Target, a PH domain-containing protein from Plasmodiidae: MFKMEIVNEGWVFKQSKYLKRLRKRYIILTKNFICSFKSEYYQGEKPTEILYLNKFTELTSMDDIRKIKSISSELGLEDIHLFNVCYNNRKILFATMDKDEKNKWIRHISKQMIRPTVLVNE

Starting antibody Fv: VH: EVQLQQSGAELVKPGASVKISCKASGYTFTDYPMNWVKQSRGKSLEWIGYISPFTGKANYNQRFKGKATLTVDKSSSTAYIQLNSLTSEDSAVYYCARELDEDDPDQDYWGQGTSVTVSS VL: DIVMTQTTSSLSASLGDRVTISCRASQDIENDVNWYQQKPDGTVKLLLYYADLLSSGVPSRFSGSGSGTDYSLTISNLEPEDIATYYCQQAYDVPLTFGGGTKLEIK

The site centered on a basic surface of the target. There the acidic heavy-chain CDR-H3 paired with target Arg21, Arg23, Arg25 and Lys38 and hydrogen-bonded to the stretch from Ser16 to Leu19. CDR-H2 lay against target Gly76 and Leu77, and CDR-L2 against target Tyr18.

All structures were modeled, and the effects on binding are estimates that have not been tested experimentally. Numbering is sequential along each chain. Each mutant was built on and compared with the best design up to that point, called the template.

The first mutant combined heavy-chain Ser52Tyr and Pro105Glu with light-chain Val94Ala. Of the old residues, only Pro105 reached the target, grazing its Lys38. This mutant was predicted to be a far better binder and became the template. Tyr52, in CDR-H2, lay against target Phe13 and Leu75, while Glu105 and Ala94 made no lasting contact. An aromatic ring covering hydrophobic surface beyond a serine's reach plausibly helped, although no edit was tested alone.

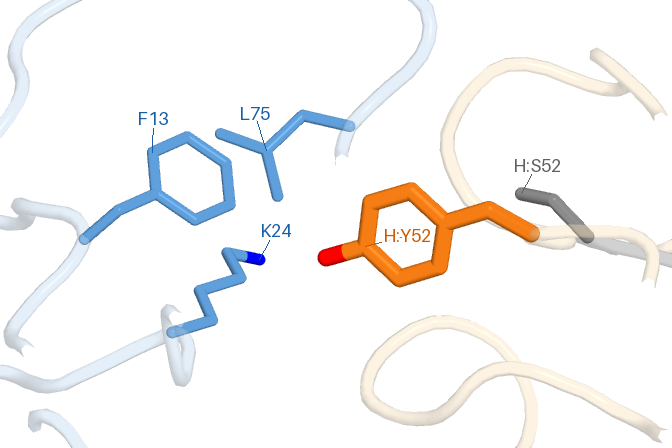
Heavy-chain Ser52Tyr near target Phe13, Lys24 and Leu75, with the old side chain gray, the new one orange and target residues blue. Throughout, dashed lines are the polar contacts of just the one model drawn; the description keeps to bonds found in a majority of the models.

Heavy-chain Tyr32Gln and Phe54Leu were paired with light-chain Tyr50Phe. Tyr32 had skimmed target Arg23, Arg25 and Lys38, Phe54 had touched target Phe13, Lys24 and Met97, and Tyr50 had met target Tyr18. The computed verdict was detrimental. Gln32 hydrogen-bonded to target Arg23 and Phe50 kept its partner, but Leu54 retained only target Phe13. Reduced coverage by the smaller leucine may have contributed.

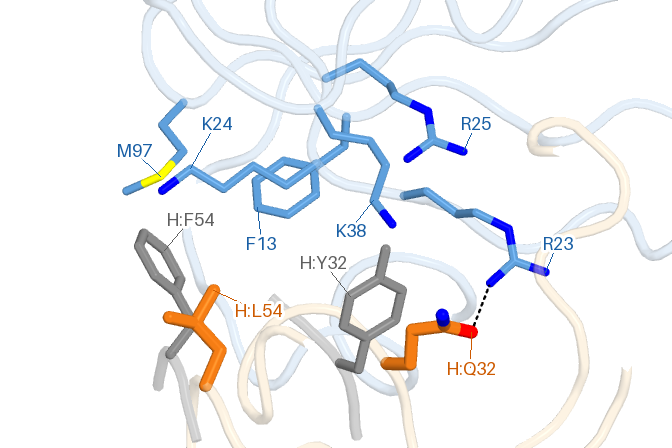
Heavy-chain Phe54Leu and Tyr32Gln with target Phe13, Arg23, Lys24 and Met97.

Heavy-chain Tyr32Trp and Tyr52Trp enlarged two rings, one at the fringe of the basic surface and one against target Phe13 and Leu75. The substitutions sharply reduced predicted affinity. Trp32 met target Arg23, and Trp52 kept target Leu75 and bonded to the Glu74 backbone. However, heavy-chain Trp52 and Phe54 both lacked contact with target Phe13, suggesting that the extra bulk displaced CDR-H2.

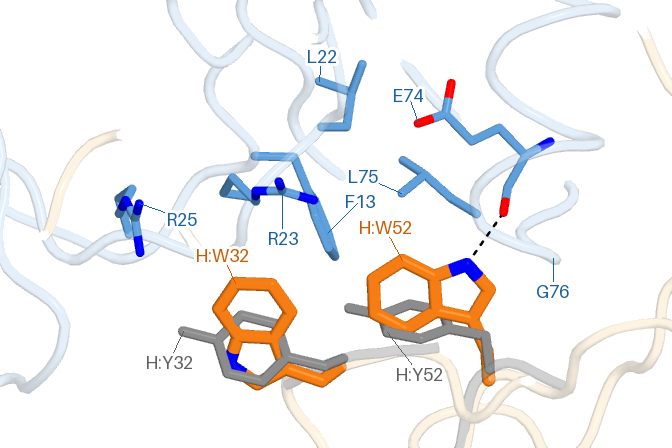
Heavy-chain Tyr52Trp and Tyr32Trp with target Phe13, Arg23, Glu74 and Leu75.

Heavy-chain Glu99Tyr and light-chain Asp32Phe removed two acids. Glu99, in CDR-H3, had formed salt bridges with target Arg21 and Arg23, whereas Asp32 only brushed target Leu19. With these edits, the model showed much looser binding. Phe32 spread across target Tyr18, Leu19 and Lys20, but Tyr99 found no stable partner. The lost charge pairing probably outweighed the added packing.

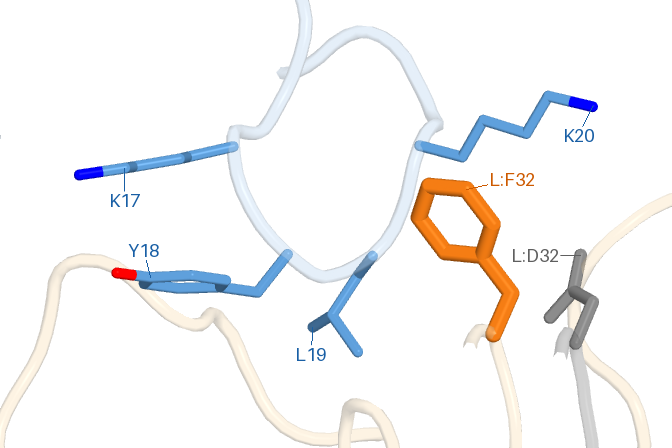
Light-chain Asp32Phe beside target Lys17, Tyr18, Leu19 and Lys20.

Heavy-chain Pro33Phe replaced a CDR-H1 residue that had no persistent target contact. Compared with the template, it produced tighter predicted binding and was carried forward. The ring settled against target Arg21, Glu74 and Leu75, and heavy-chain Thr55 and Lys57 also closed on that leucine. Phenylalanine apparently filled unused space between the basic strand and the helix.

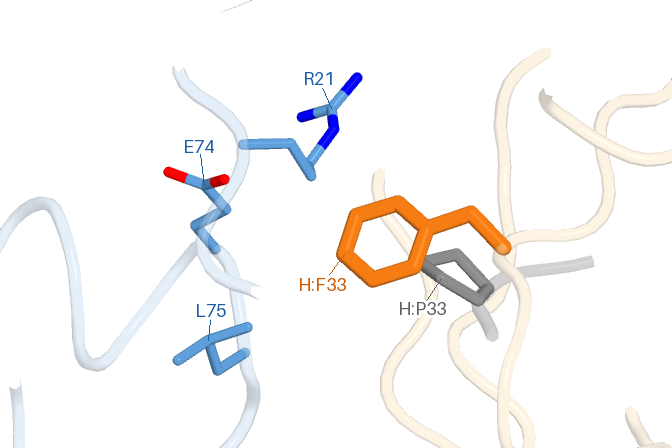
Heavy-chain Pro33Phe with target Arg21, Glu74 and Leu75.

Heavy-chain Tyr32Arg and Glu99Lys altered residues that now held a hydrogen bond to target Lys38 and a salt bridge to target Arg21, respectively. Binding was expected to be far poorer. Arg32 made no lasting contact, and Lys99 only skirted target Arg21. Both new positive charges were probably repelled by the basic surface.

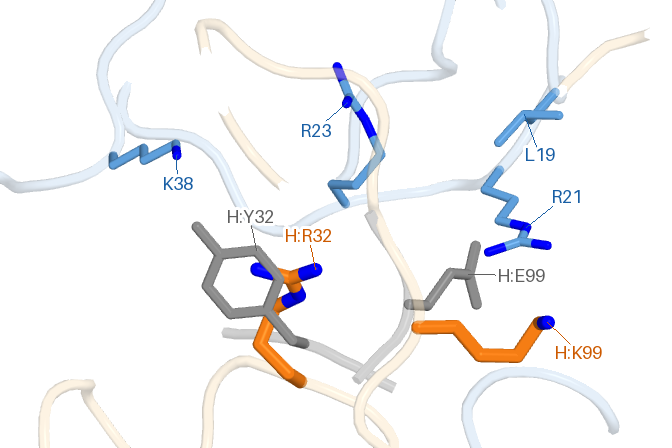
Heavy-chain Glu99Lys and Tyr32Arg with target Leu19, Arg21, Arg23 and Lys38.

Heavy-chain Lys57Asn shortened a CDR-H2 side chain resting on target Leu75 and Gly76. The mutant was modeled as about as good a binder as the template, which was retained. Asn57 preserved that packing and added hydrogen bonds to the backbone of target Ser73 and Glu74. These may have merely replaced bonds to water.

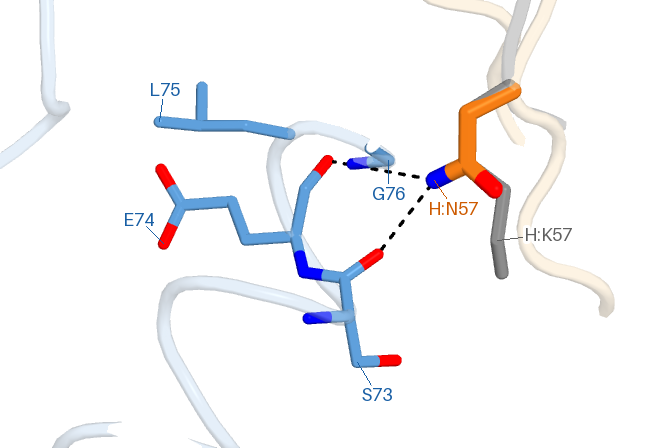
Heavy-chain Lys57Asn along target Ser73, Glu74, Leu75 and Gly76.

Heavy-chain Phe33Pro, Lys57Met and Asn59Asp changed residues facing target Ser73 to Gly76. Phe33 also touched target Arg21, and Asn59 bonded to the target Ser73 backbone. The prediction was unfavorable. Met57 lay against target Glu74 and Gly76, but Pro33 and Asp59 were disengaged. The decline was consistent with undoing the earlier gain from Phe33, although the other edits may have shared in it.

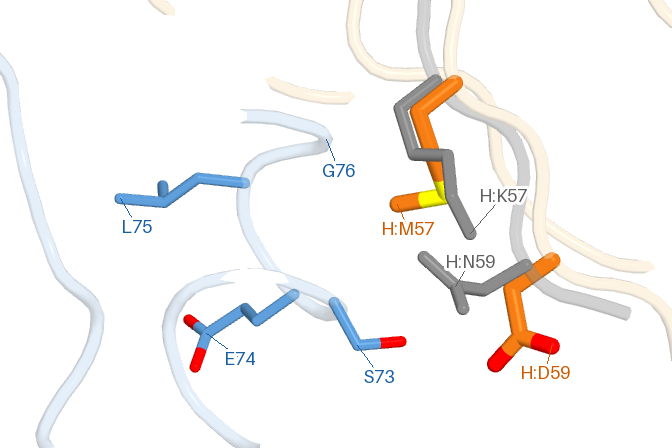
Heavy-chain Lys57Met and Asn59Asp near target Ser73, Glu74, Leu75 and Gly76.

Heavy-chain Glu102Asp trimmed a CDR-H3 acid that hydrogen-bonded to target Ser16 and the backbone of Tyr18 and Leu19, and paired with target Arg23. The substitution was roughly neutral for predicted affinity and was not adopted. Asp102 reproduced these interactions, suggesting that the carboxylate mattered more than side-chain length.

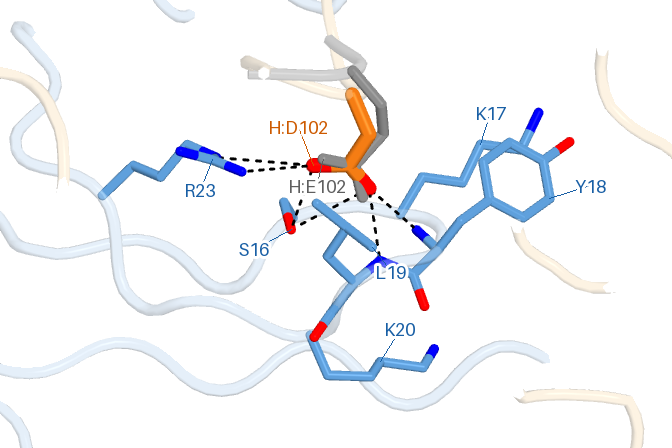
Heavy-chain Glu102Asp with target Ser16, Tyr18, Leu19 and Arg23.

Heavy-chain Thr55Asn and Asp103Lys were combined with light-chain Tyr50Trp. Thr55 had bonded to the target Leu75 backbone and touched Leu75 to Leu77. Asp103 had paired with target Lys14, and Tyr50 had rested on target Tyr18. The model indicated much weaker binding. It could not place the antibody reliably, so contacts offered no explanation, though reversing a charge near target Lys14 was a plausible liability.

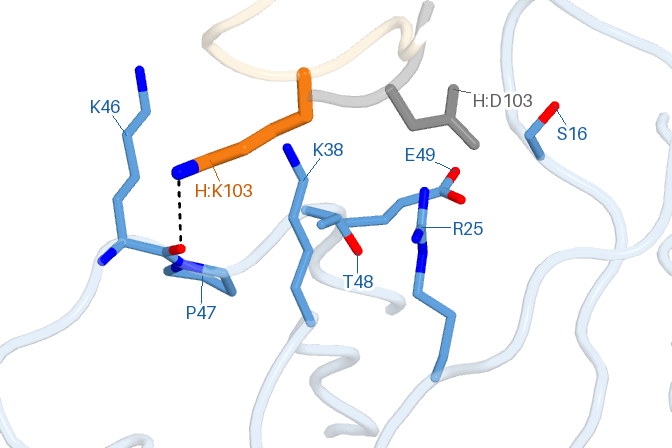
Heavy-chain Asp103Lys with target Ser16, Arg25, Lys38, Thr48 and Glu49.

Light-chain Tyr49Leu and Leu53Asn changed a framework residue that grazed target Tyr18 and Leu19 and a CDR-L2 residue lying against that tyrosine. Together they produced tighter computed binding, and this mutant became the template. Both new side chains packed against target Tyr18, and Asn53 also hydrogen-bonded to it. The pair seemed to suit tyrosine's mixed nonpolar and polar character, but their contributions were not separated.

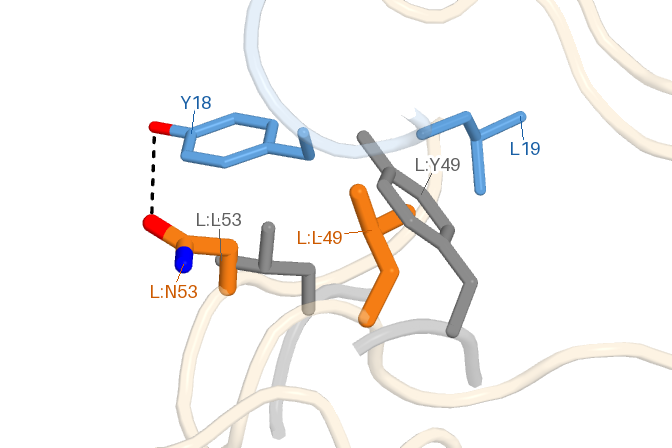
Light-chain Tyr49Leu and Leu53Asn beside target Tyr18 and Leu19.

Heavy-chain Leu100Phe enlarged a CDR-H3 residue that touched target Leu19 and bonded through its own backbone to target Arg23. Binding was predicted to be poorer. Phe100 kept both interactions, so its contacts did not explain the decline. The rigid ring may have fitted less comfortably.

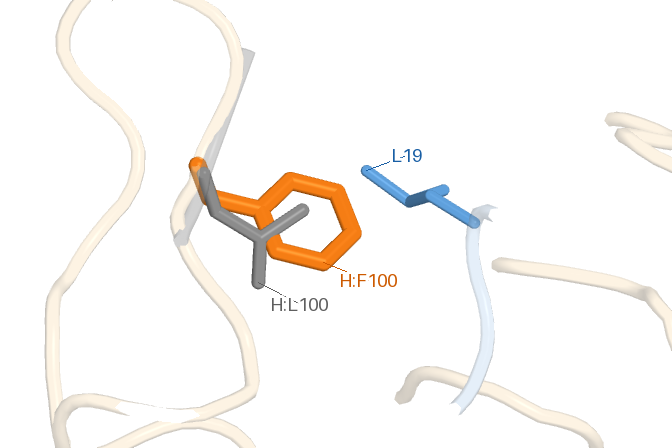
Heavy-chain Leu100Phe next to target Leu19.

Heavy-chain Asp103Glu lengthened the acid that paired with target Lys14, touched target Ser16 and Thr48, and sat near the like-charged target Glu49. The mutant was computed to bind about as well as the template and was not kept. Glu103 added salt bridges to target Arg25 and Arg90, but heavy-chain Tyr50 and Asp104 lost packing, which may have offset them.

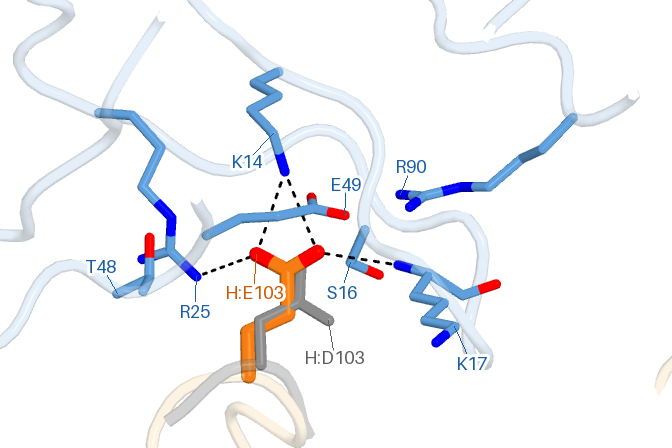
Heavy-chain Asp103Glu among target Lys14, Arg25, Glu49 and Arg90.

Heavy-chain Thr55Asp was paired with light-chain Asn34Leu. Thr55 had nestled against target Leu75 to Leu77, while Asn34 had only marginal contact with target Leu19. The computed verdict was strongly detrimental. Leu34 remained peripheral, Asp55 hardly reached target Leu75, and heavy-chain Tyr52 lost target Phe13 and Leu75. A charge beside this nonpolar patch probably loosened CDR-H2.

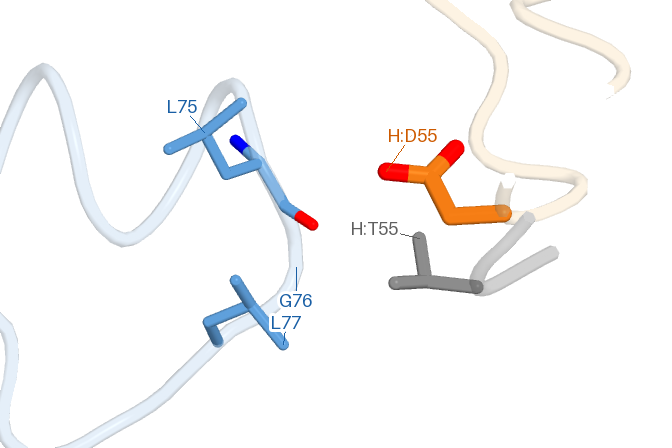
Heavy-chain Thr55Asp with target Leu75, Gly76 and Leu77.

Heavy-chain Leu100Val, Asp101Leu and Asp103Gly altered the middle of CDR-H3. Leu100 had touched target Leu19, Asp101 had paired with target Arg23 and Arg25, and Asp103 with target Lys14. The substitutions greatly reduced predicted affinity. No dependable binding arrangement emerged, so the cause was uncertain, but the loss of two acids facing basic residues was a likely factor.

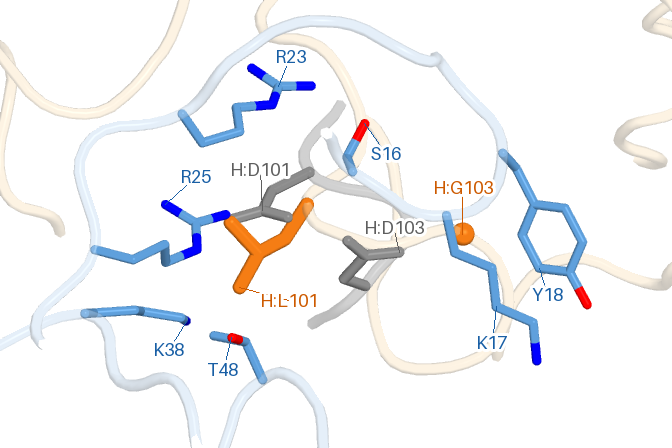
Heavy-chain Asp101Leu and Asp103Gly with target Ser16, Arg23, Arg25 and Thr48.

Heavy-chain Glu99Asp and Asp104Asn shortened the acid bridging target Arg21 and Arg23 and neutralized the one paired with target Lys38. Much looser binding was predicted. Asp99 held only target Arg21, and Asn104 scarcely reached target Lys38. Reach at position 99, charge at position 104, or both probably mattered.

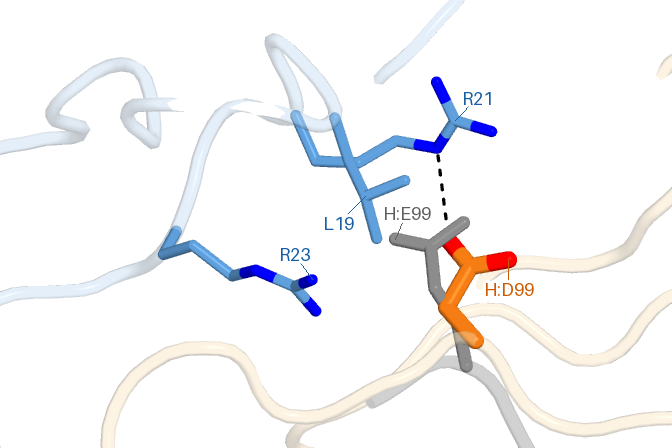
Heavy-chain Glu99Asp with target Leu19, Arg21 and Arg23.

The best design carried heavy-chain Pro33Phe, Ser52Tyr and Pro105Glu with light-chain Tyr49Leu, Leu53Asn and Val94Ala. It was predicted to bind far better than the starting antibody, with a confidently modeled interface in which heavy-chain Glu105 also paired with target Lys46.

Final design: VH: EVQLQQSGAELVKPGASVKISCKASGYTFTDYFMNWVKQSRGKSLEWIGYIYPFTGKANYNQRFKGKATLTVDKSSSTAYIQLNSLTSEDSAVYYCARELDEDDEDQDYWGQGTSVTVSS VL: DIVMTQTTSSLSASLGDRVTISCRASQDIENDVNWYQQKPDGTVKLLLLYADNLSSGVPSRFSGSGSGTDYSLTISNLEPEDIATYYCQQAYDAPLTFGGGTKLEIK

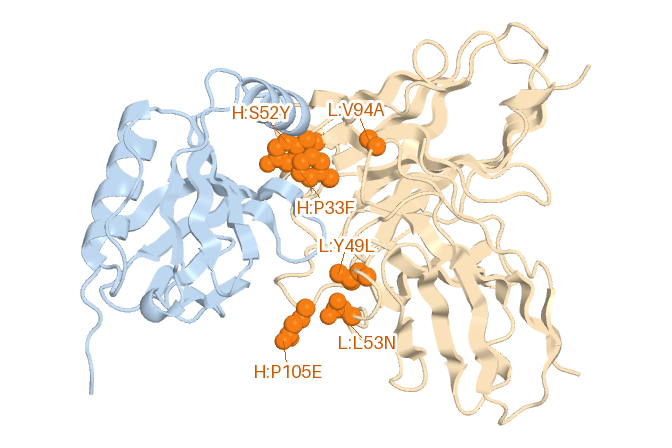
The final complex, with the target pale blue, the binder pale orange and side chains that differ from the start as orange spheres.

Overall, the predictions favored an acidic CDR-H3 against the target's lysines and arginines: glutamate at heavy-chain 99, aspartate at 101 and 104, and either acid at 102 and 103. Leucine was preferred to phenylalanine at heavy-chain 100. Across target Phe13, Arg21 and Glu74 to Leu77, they favored heavy-chain Phe33, Tyr52 and Thr55, with lysine or asparagine at 57. Around target Tyr18, they favored light-chain Leu49 and Asn53 alongside Tyr50.

The predictions disfavored mutants that removed or reversed CDR-H3 charges, replaced heavy-chain Tyr32, or put tryptophan at heavy-chain 52 or aspartate at 55, although these edits were only tested in combination. Extra hydrogen bonds or salt bridges did not by themselves ensure better predicted binding.